The target is 2-amino-4-hydroxy-6-hydroxymethyldihydropteridine diphosphokinase from Cloacibacillus, an enzyme of folate biosynthesis. The site is built largely from loops and mixes aromatic side chains with charged and polar ones.

The target sequence is: MSDKRIFLAFGSNLGNRLEHLKAALKYLEEHGVRIESKSRVWETAPWGETDQPAFLNMCASARTDLDPFALLRLLKNAEADLGRRESSHWGPREIDIDIIFFGSLVMNDQKLTIPHPYMHERGFVLKPLSEIAPDEEHPVSHKTVSEMLSELPKAELENMVWISEI

The starting design, an 80-residue minibinder, is: MTAKEQYDILIAEAIAALDNWEDNDFTMSEEEKQAFIKLAKKLMKRAKELGKQTKNFEEKGQLYKQYLMLQDAQRLVEAQ

Structure prediction before any mutation:
């Protein structure tokens, strides 16, 4: 159960978005997820709409000894602890953290799908992920992150602007 | 009742259904599964329509997050 390399995606659209990203990274470091590489922070627009970008998104690679369900539990705890209290974890949160890759694991469970089932369609995932892992292969399709990014419709990448490194 | 108010009622029903699904060890009948999938698809369409119409930055962001959540939840329910 040694030291697995993982890739995580982070998003925030409420309150101080940048501070939520920073707090999420710190939380994970404090709980056994060692961050190795971080993408730039991208400002992204819902549905590519240009008027006011609503989200900050980034990706990170990390190492962990946690199994996938323990990692999921930690991520849900991070979202809860770093945001306002919610009655449902399906409700809105100040920070969202998703598992993109867990080594080369392919998992289709009721609670968790790895790789993330929609990562290949999401510019706000693939663009920052390509900055830290352009050659990482999807374990099912065997496409690299760069290849998946190149296959996105132009509209999916429209109006994305990097704003910061943290 | 406005379109947004109707949406808010239905999204709360979808969230409640997901909470109940989790509370019952991620089980639901085939009828419940198909009903949820139909509701999720309807709500995703409505969220996108409302999100493109609104001038409220936080409302647009919330609707987009709900759209993404419904997409993820629909996939998990389908995989059951």

All structures and binding outcomes described here come from calculation, not experiment. At the outset, the binder's first helix gathers around target W90, its second meets target W47 and E49, and its third runs past target F55, F124, R122 and Y118. Each step makes substitutions in the reference, the best design so far, and is judged against it.

## Step 1: Positions 23 and 25

Substituting D to E at position 23 and D to N at position 25 leaves predicted binding about the same. Binder residue 23, in the first helix, has no stable target contact in either form, and loop residue 25 gives up only a glancing touch on target Q110. The starting design remains the reference.

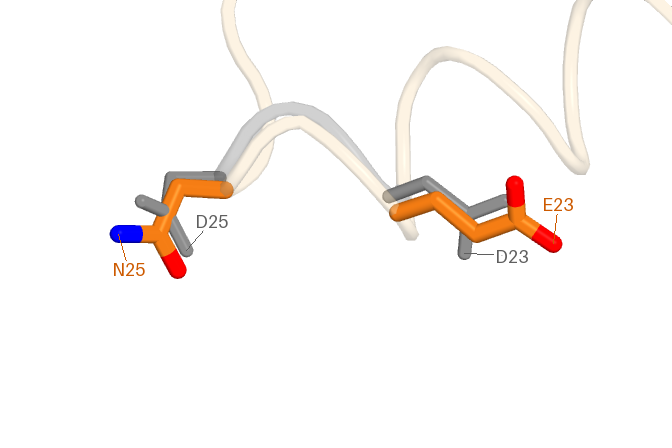
D to E at position 23 and D to N at position 25, with old side chains gray and new ones orange; target residues, blue in close-ups, are too distant to appear here. In every panel, a dashed line is a polar contact in that particular model; the text counts only contacts that most of the models share.

## Step 2: Position 23

Alone, D to E at position 23 is neither favored nor disfavored by the calculation, and is not kept. The longer side chain retains its charge and still finds no lasting partner on the target.

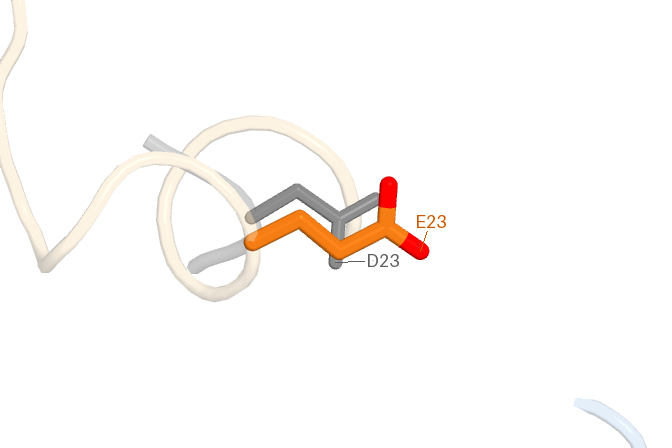
D to E at position 23, with no target residue near enough to draw.

## Step 3: Position 25

D to N at position 25, by itself, makes no appreciable difference to the prediction. The amide grazes target Q110 just as the acid does, so the charge seems unimportant here. The reference stands.

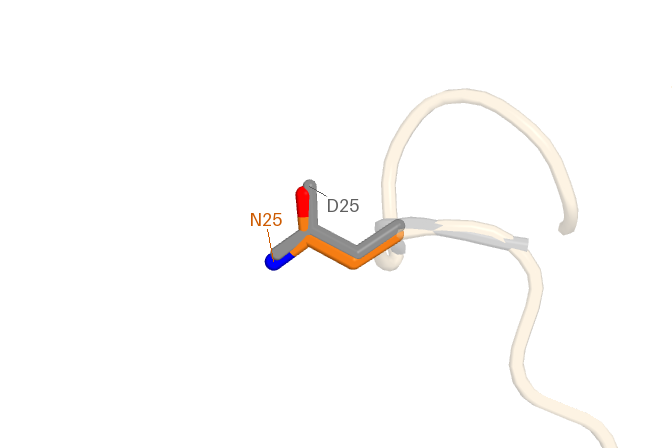
D to N at position 25, with no target residue within drawing range.

## Step 4: Positions 26 and 65

With F to S at position 26 and K to L at position 65, the design is predicted to bind more weakly and is set aside. Binder loop residue 26 trades packing against target Q110 and K111 for a backbone hydrogen bond to Q110. In the third helix, L65 still meets target F55 but lacks the lysine's hydrogen bonds to target N13 and the R93 backbone, and its salt bridge with D96. Either substitution could be responsible.

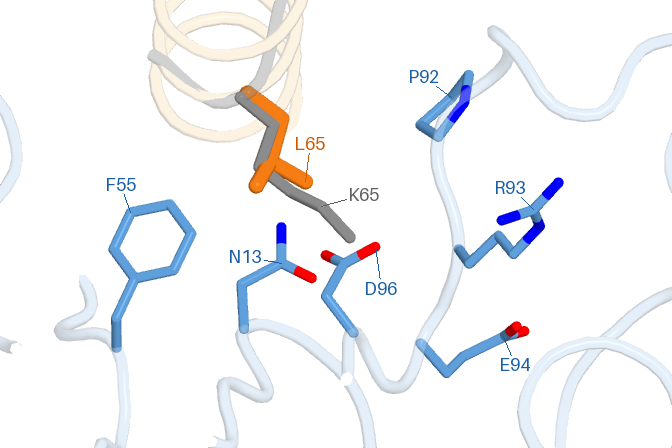
K to L at position 65, among target N13, F55, P92, R93 and D96.

## Step 5: Position 71

Q to T at position 71 is disfavored by the calculation, so glutamine stays. This third-helix residue keeps its contacts with target Y118 but loses its hydrogen bond to target R122. Threonine is probably too short to reach, and its branched side chain generally suits helices less well.

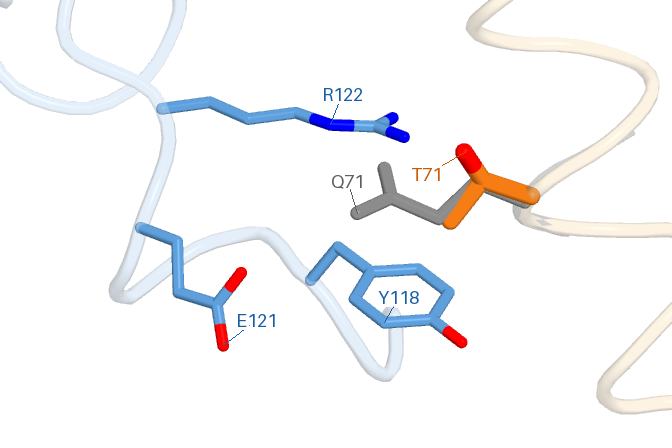
Q to T at position 71, beside target Y118, E121 and R122.

## Step 6: Position 66

Q to M at position 66 is predicted to tighten binding, and the variant becomes the reference. The glutamine, in the third helix, has no persistent target contact, and methionine only brushes target W90. Elsewhere, binder I15 gains packing on target G91 and binder E58 a hydrogen bond to the target G15 backbone, while binder Q71 leaves target Y118. A nonpolar side chain may help the binder settle around the tryptophan, but the direct contact explains little.

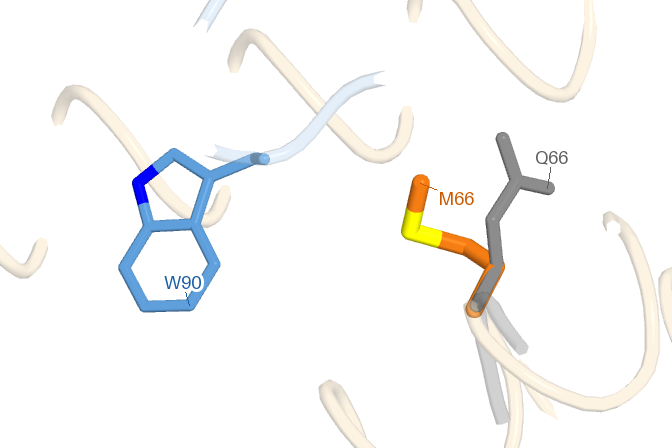
Q to M at position 66, near target W90.

## Step 7: Positions 19 and 68

D to Y at position 19 with L to F at position 68 makes binding less likely, by the model, and neither is retained. Binder D19, in the first helix, only skims target S88 and W90, whereas tyrosine packs along S88, H89 and W90 and hydrogen-bonds to the H89 backbone. Binder residue 68, in the third helix, rests against target R122 and F124 in both forms. The richer contacts do not explain the result; the added bulk may fit poorly.

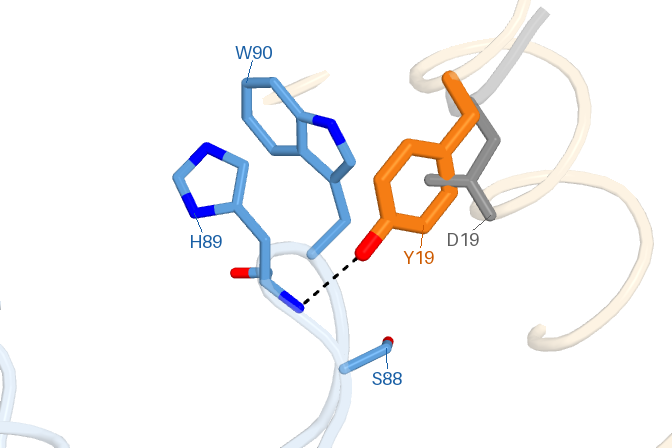
D to Y at position 19, alongside target S88, H89 and W90.

## Step 8: Position 72

The calculation disfavors D to R at position 72, leaving the reference unchanged. The aspartate, in the third helix, packs against target Y118 and forms a salt bridge with target R122. Arginine pairs with target D98 instead, but brings its positive charge close to target K76. An acid appears better suited to these basic neighbors.

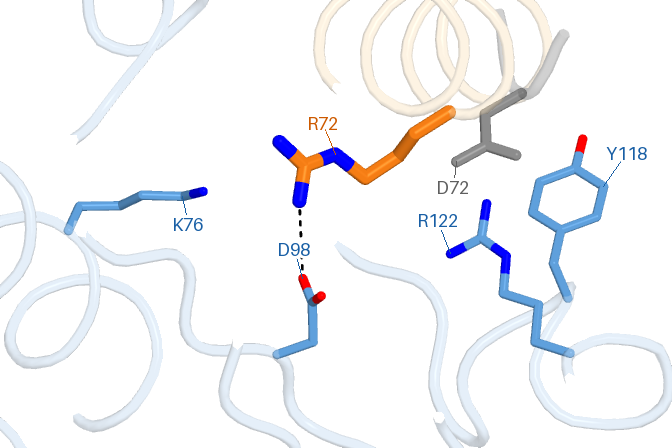
D to R at position 72, with target K76, D98, Y118 and R122.

## Step 9: Positions 54 and 65

Combining T to Q at position 54 with K to L at position 65 gives a design predicted to bind more tightly, and both are carried forward. Binder loop residue 54 loses a faint contact with target Q52. Binder L65 lies against target R93 and D96 without the lysine's polar bonds, while binder I11 gains packing on target P92 and binder T27 a hydrogen bond to target Q110.

The same leucine belongs to the disfavored pair in step 4. Its companion substitution and the reference both differ here, so its own effect remains unresolved.

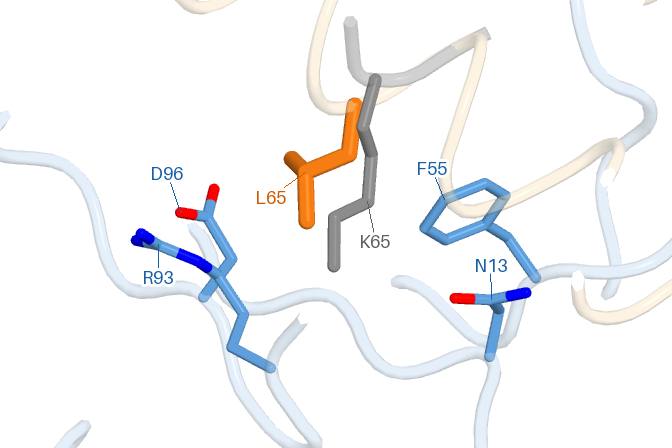
K to L at position 65, with target N13, F55, R93 and D96.

## Step 10: Positions 22 and 80

E to V at position 22 with Q to F at position 80 is strongly disfavored by the calculation and is discarded. Valine, in the first helix, still touches target W90 but cannot make the glutamate's hydrogen bonds to H89 and W90. The binder's terminal F80 extends its contact from target Q110 to D109. The lost hydrogen bonds are a plausible cause, though this pair does not isolate them.

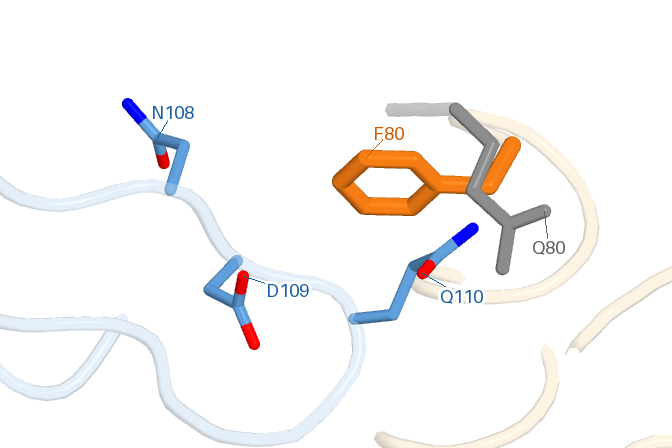
Q to F at position 80, near target N108, D109 and Q110.

## Step 11: Positions 27 and 66

Much weaker binding is predicted for T to N at position 27 with M to Q at position 66, so the reference holds. Binder loop residue 27 loses its hydrogen bond to target Q110, and residue 66 its light touch on target W90. Binder I11, I15 and W21 also part from target P92, G91 and W90, respectively. This fits a supporting role for methionine, although both substitutions may contribute.

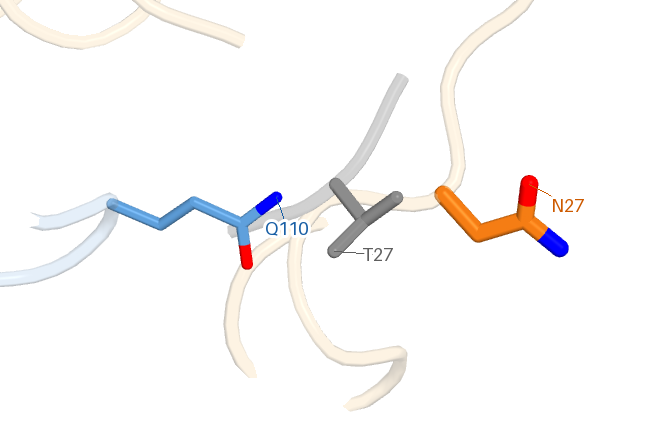
T to N at position 27, beside target Q110.

## Step 12: Positions 21 and 68

W to H at position 21 and L to T at position 68 yield a design far less likely to bind, by the model, and are dropped. In the first helix, histidine loses the tryptophan's packing on target W90. Threonine keeps target R122 but no longer reaches F124. Both replacements are smaller and more polar, and probably leave aromatic surface poorly covered.

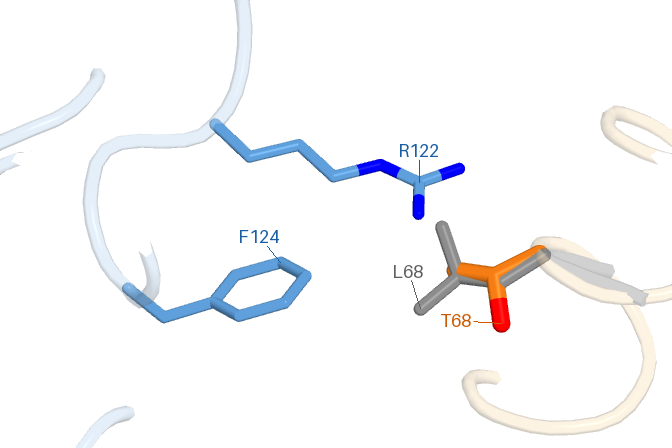
L to T at position 68, with target R122 and F124.

## Step 13: Position 22

E to Y at position 22 is predicted to weaken binding, and glutamate is retained. The ring packs against target W90 and K111, but this residue's hydrogen bonds to target H89 and W90 disappear. As with valine in step 10, packing seems an inadequate replacement for the carboxylate's polar contacts.

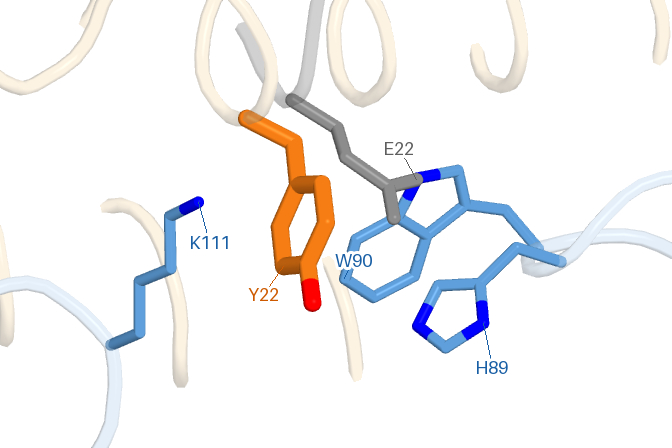
E to Y at position 22, among target H89, W90 and K111.

## Step 14: Positions 58 and 76

Together, E to Q at position 58 and L to Y at position 76 are disfavored by the calculation and not adopted. Early in the third helix, glutamine keeps contact with target N13 and L14 but loses the hydrogen bond to the G15 backbone, perhaps because an amide is a weaker acceptor. At the helix's other end, tyrosine meets target D109 and Q110 where leucine packs against K111 and L112. The two effects cannot be separated.

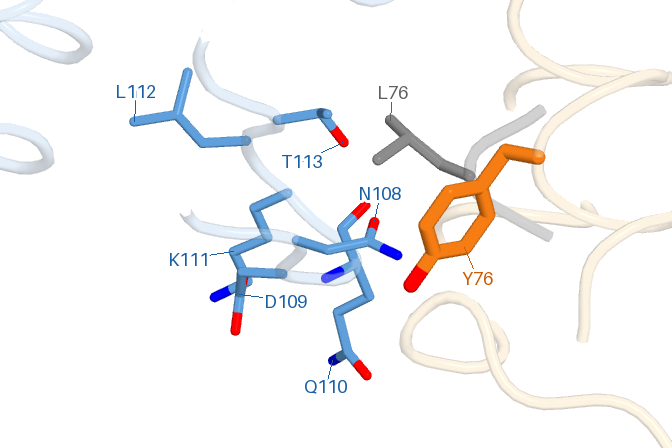
L to Y at position 76, along target N108 through T113.

## Step 15: Positions 52 and 64

Predicted binding is essentially unchanged by K to E at position 52 with Y to F at position 64, and the reference stays. In the second helix, a salt bridge with target E49 gives way to neighboring negative charges. In the third, phenylalanine preserves the tyrosine's packing against target P46, W47, F55 and F124. Both salt bridge and hydroxyl may be dispensable, unless opposing effects cancel.

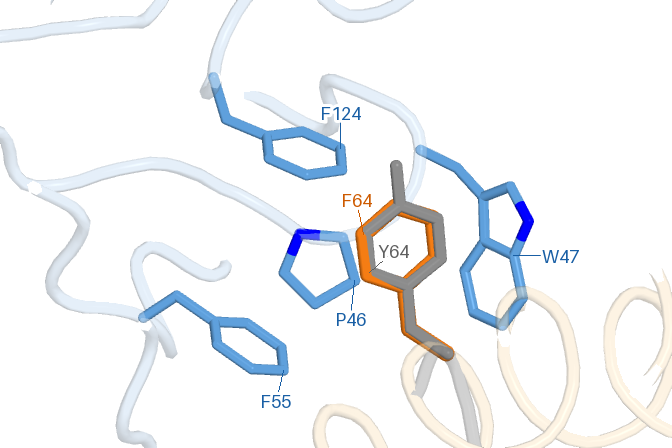
Y to F at position 64, amid target P46, W47, F55 and F124.

## Step 16: Positions 25 and 57

The calculation favors D to N at position 25 with F to L at position 57, and both enter the reference. Binder N25 turns a marginal contact with target Q110 into packing and a hydrogen bond to its backbone, while binder E22 and D23 gain backbone hydrogen bonds to the same residue. In the third helix, L57 settles against target Q52, where phenylalanine only grazes N13, Q52 and A54. Since N25 alone is neutral in step 3, the gain may depend on L57 or on the substitutions adopted since then.

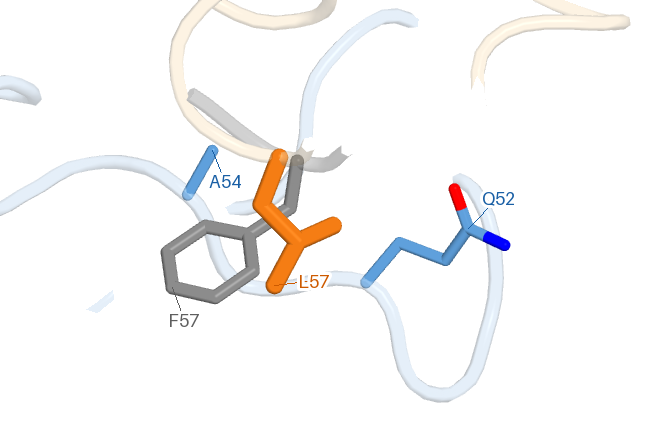
F to L at position 57, beside target Q52 and A54.

## Step 17: Positions 48 and 68

With K to I at position 48 and L to F at position 68, the design is predicted to bind more weakly and is not kept. Second-helix residue 48 contacts target W47 either way. Binder F68 adds target R122 to its contact with F124, but binder Y67 and D72 lose their packing on target W47 and Y118, respectively. The larger ring may displace its neighbors, though neither this step nor step 7 tests it alone.

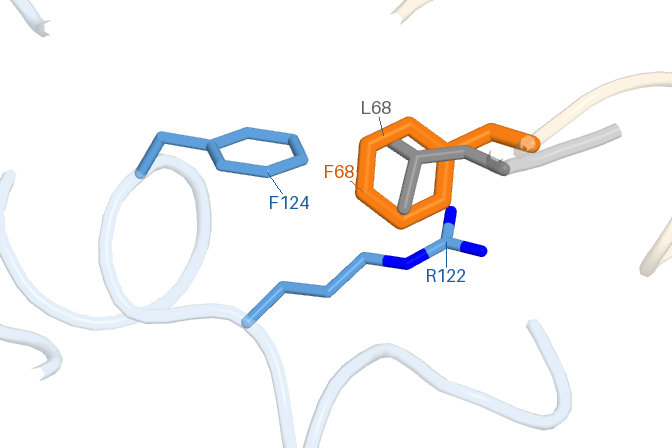
L to F at position 68, with target R122 and F124.

## The resulting design

The best design is that of step 16, predicted to bind far more tightly than the start. It carries D to N at position 25, T to Q at position 54, F to L at position 57, K to L at position 65 and Q to M at position 66.

Its sequence is: MTAKEQYDILIAEAIAALDNWEDNNFTMSEEEKQAFIKLAKKLMKRAKELGKQQKNLEEKGQLYLMYLMLQDAQRLVEAQ

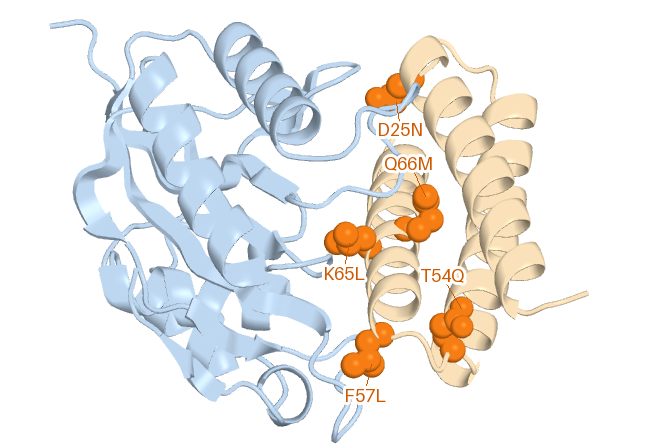
The final complex, with the target pale blue, the binder pale orange and side chains that differ from the start as orange spheres.

The predictions favor a binder that covers the target's aromatic residues with nonpolar side chains. Binder I15, L18, W21 and M69 surround target W90, and methionine is preferred to glutamine at nearby position 66. An aromatic ring at binder position 64 meets target P46, W47, F55 and F124, while leucine at 68 also covers F124. Leucines at binder positions 57 and 65 appear in favored pairs.

The predictions also favor specific polar partners: glutamate at binder position 22 for target H89 and W90, aspartate at 72 for target R122, and glutamine over threonine at 71. They argue against trading the acid at 22 for packing alone or reversing the charge at 72. More tentatively, because the evidence comes from paired substitutions, they discourage shrinking binder W21, placing tyrosine at 19 or 76, and making residue 68 either bulkier or smaller and more polar.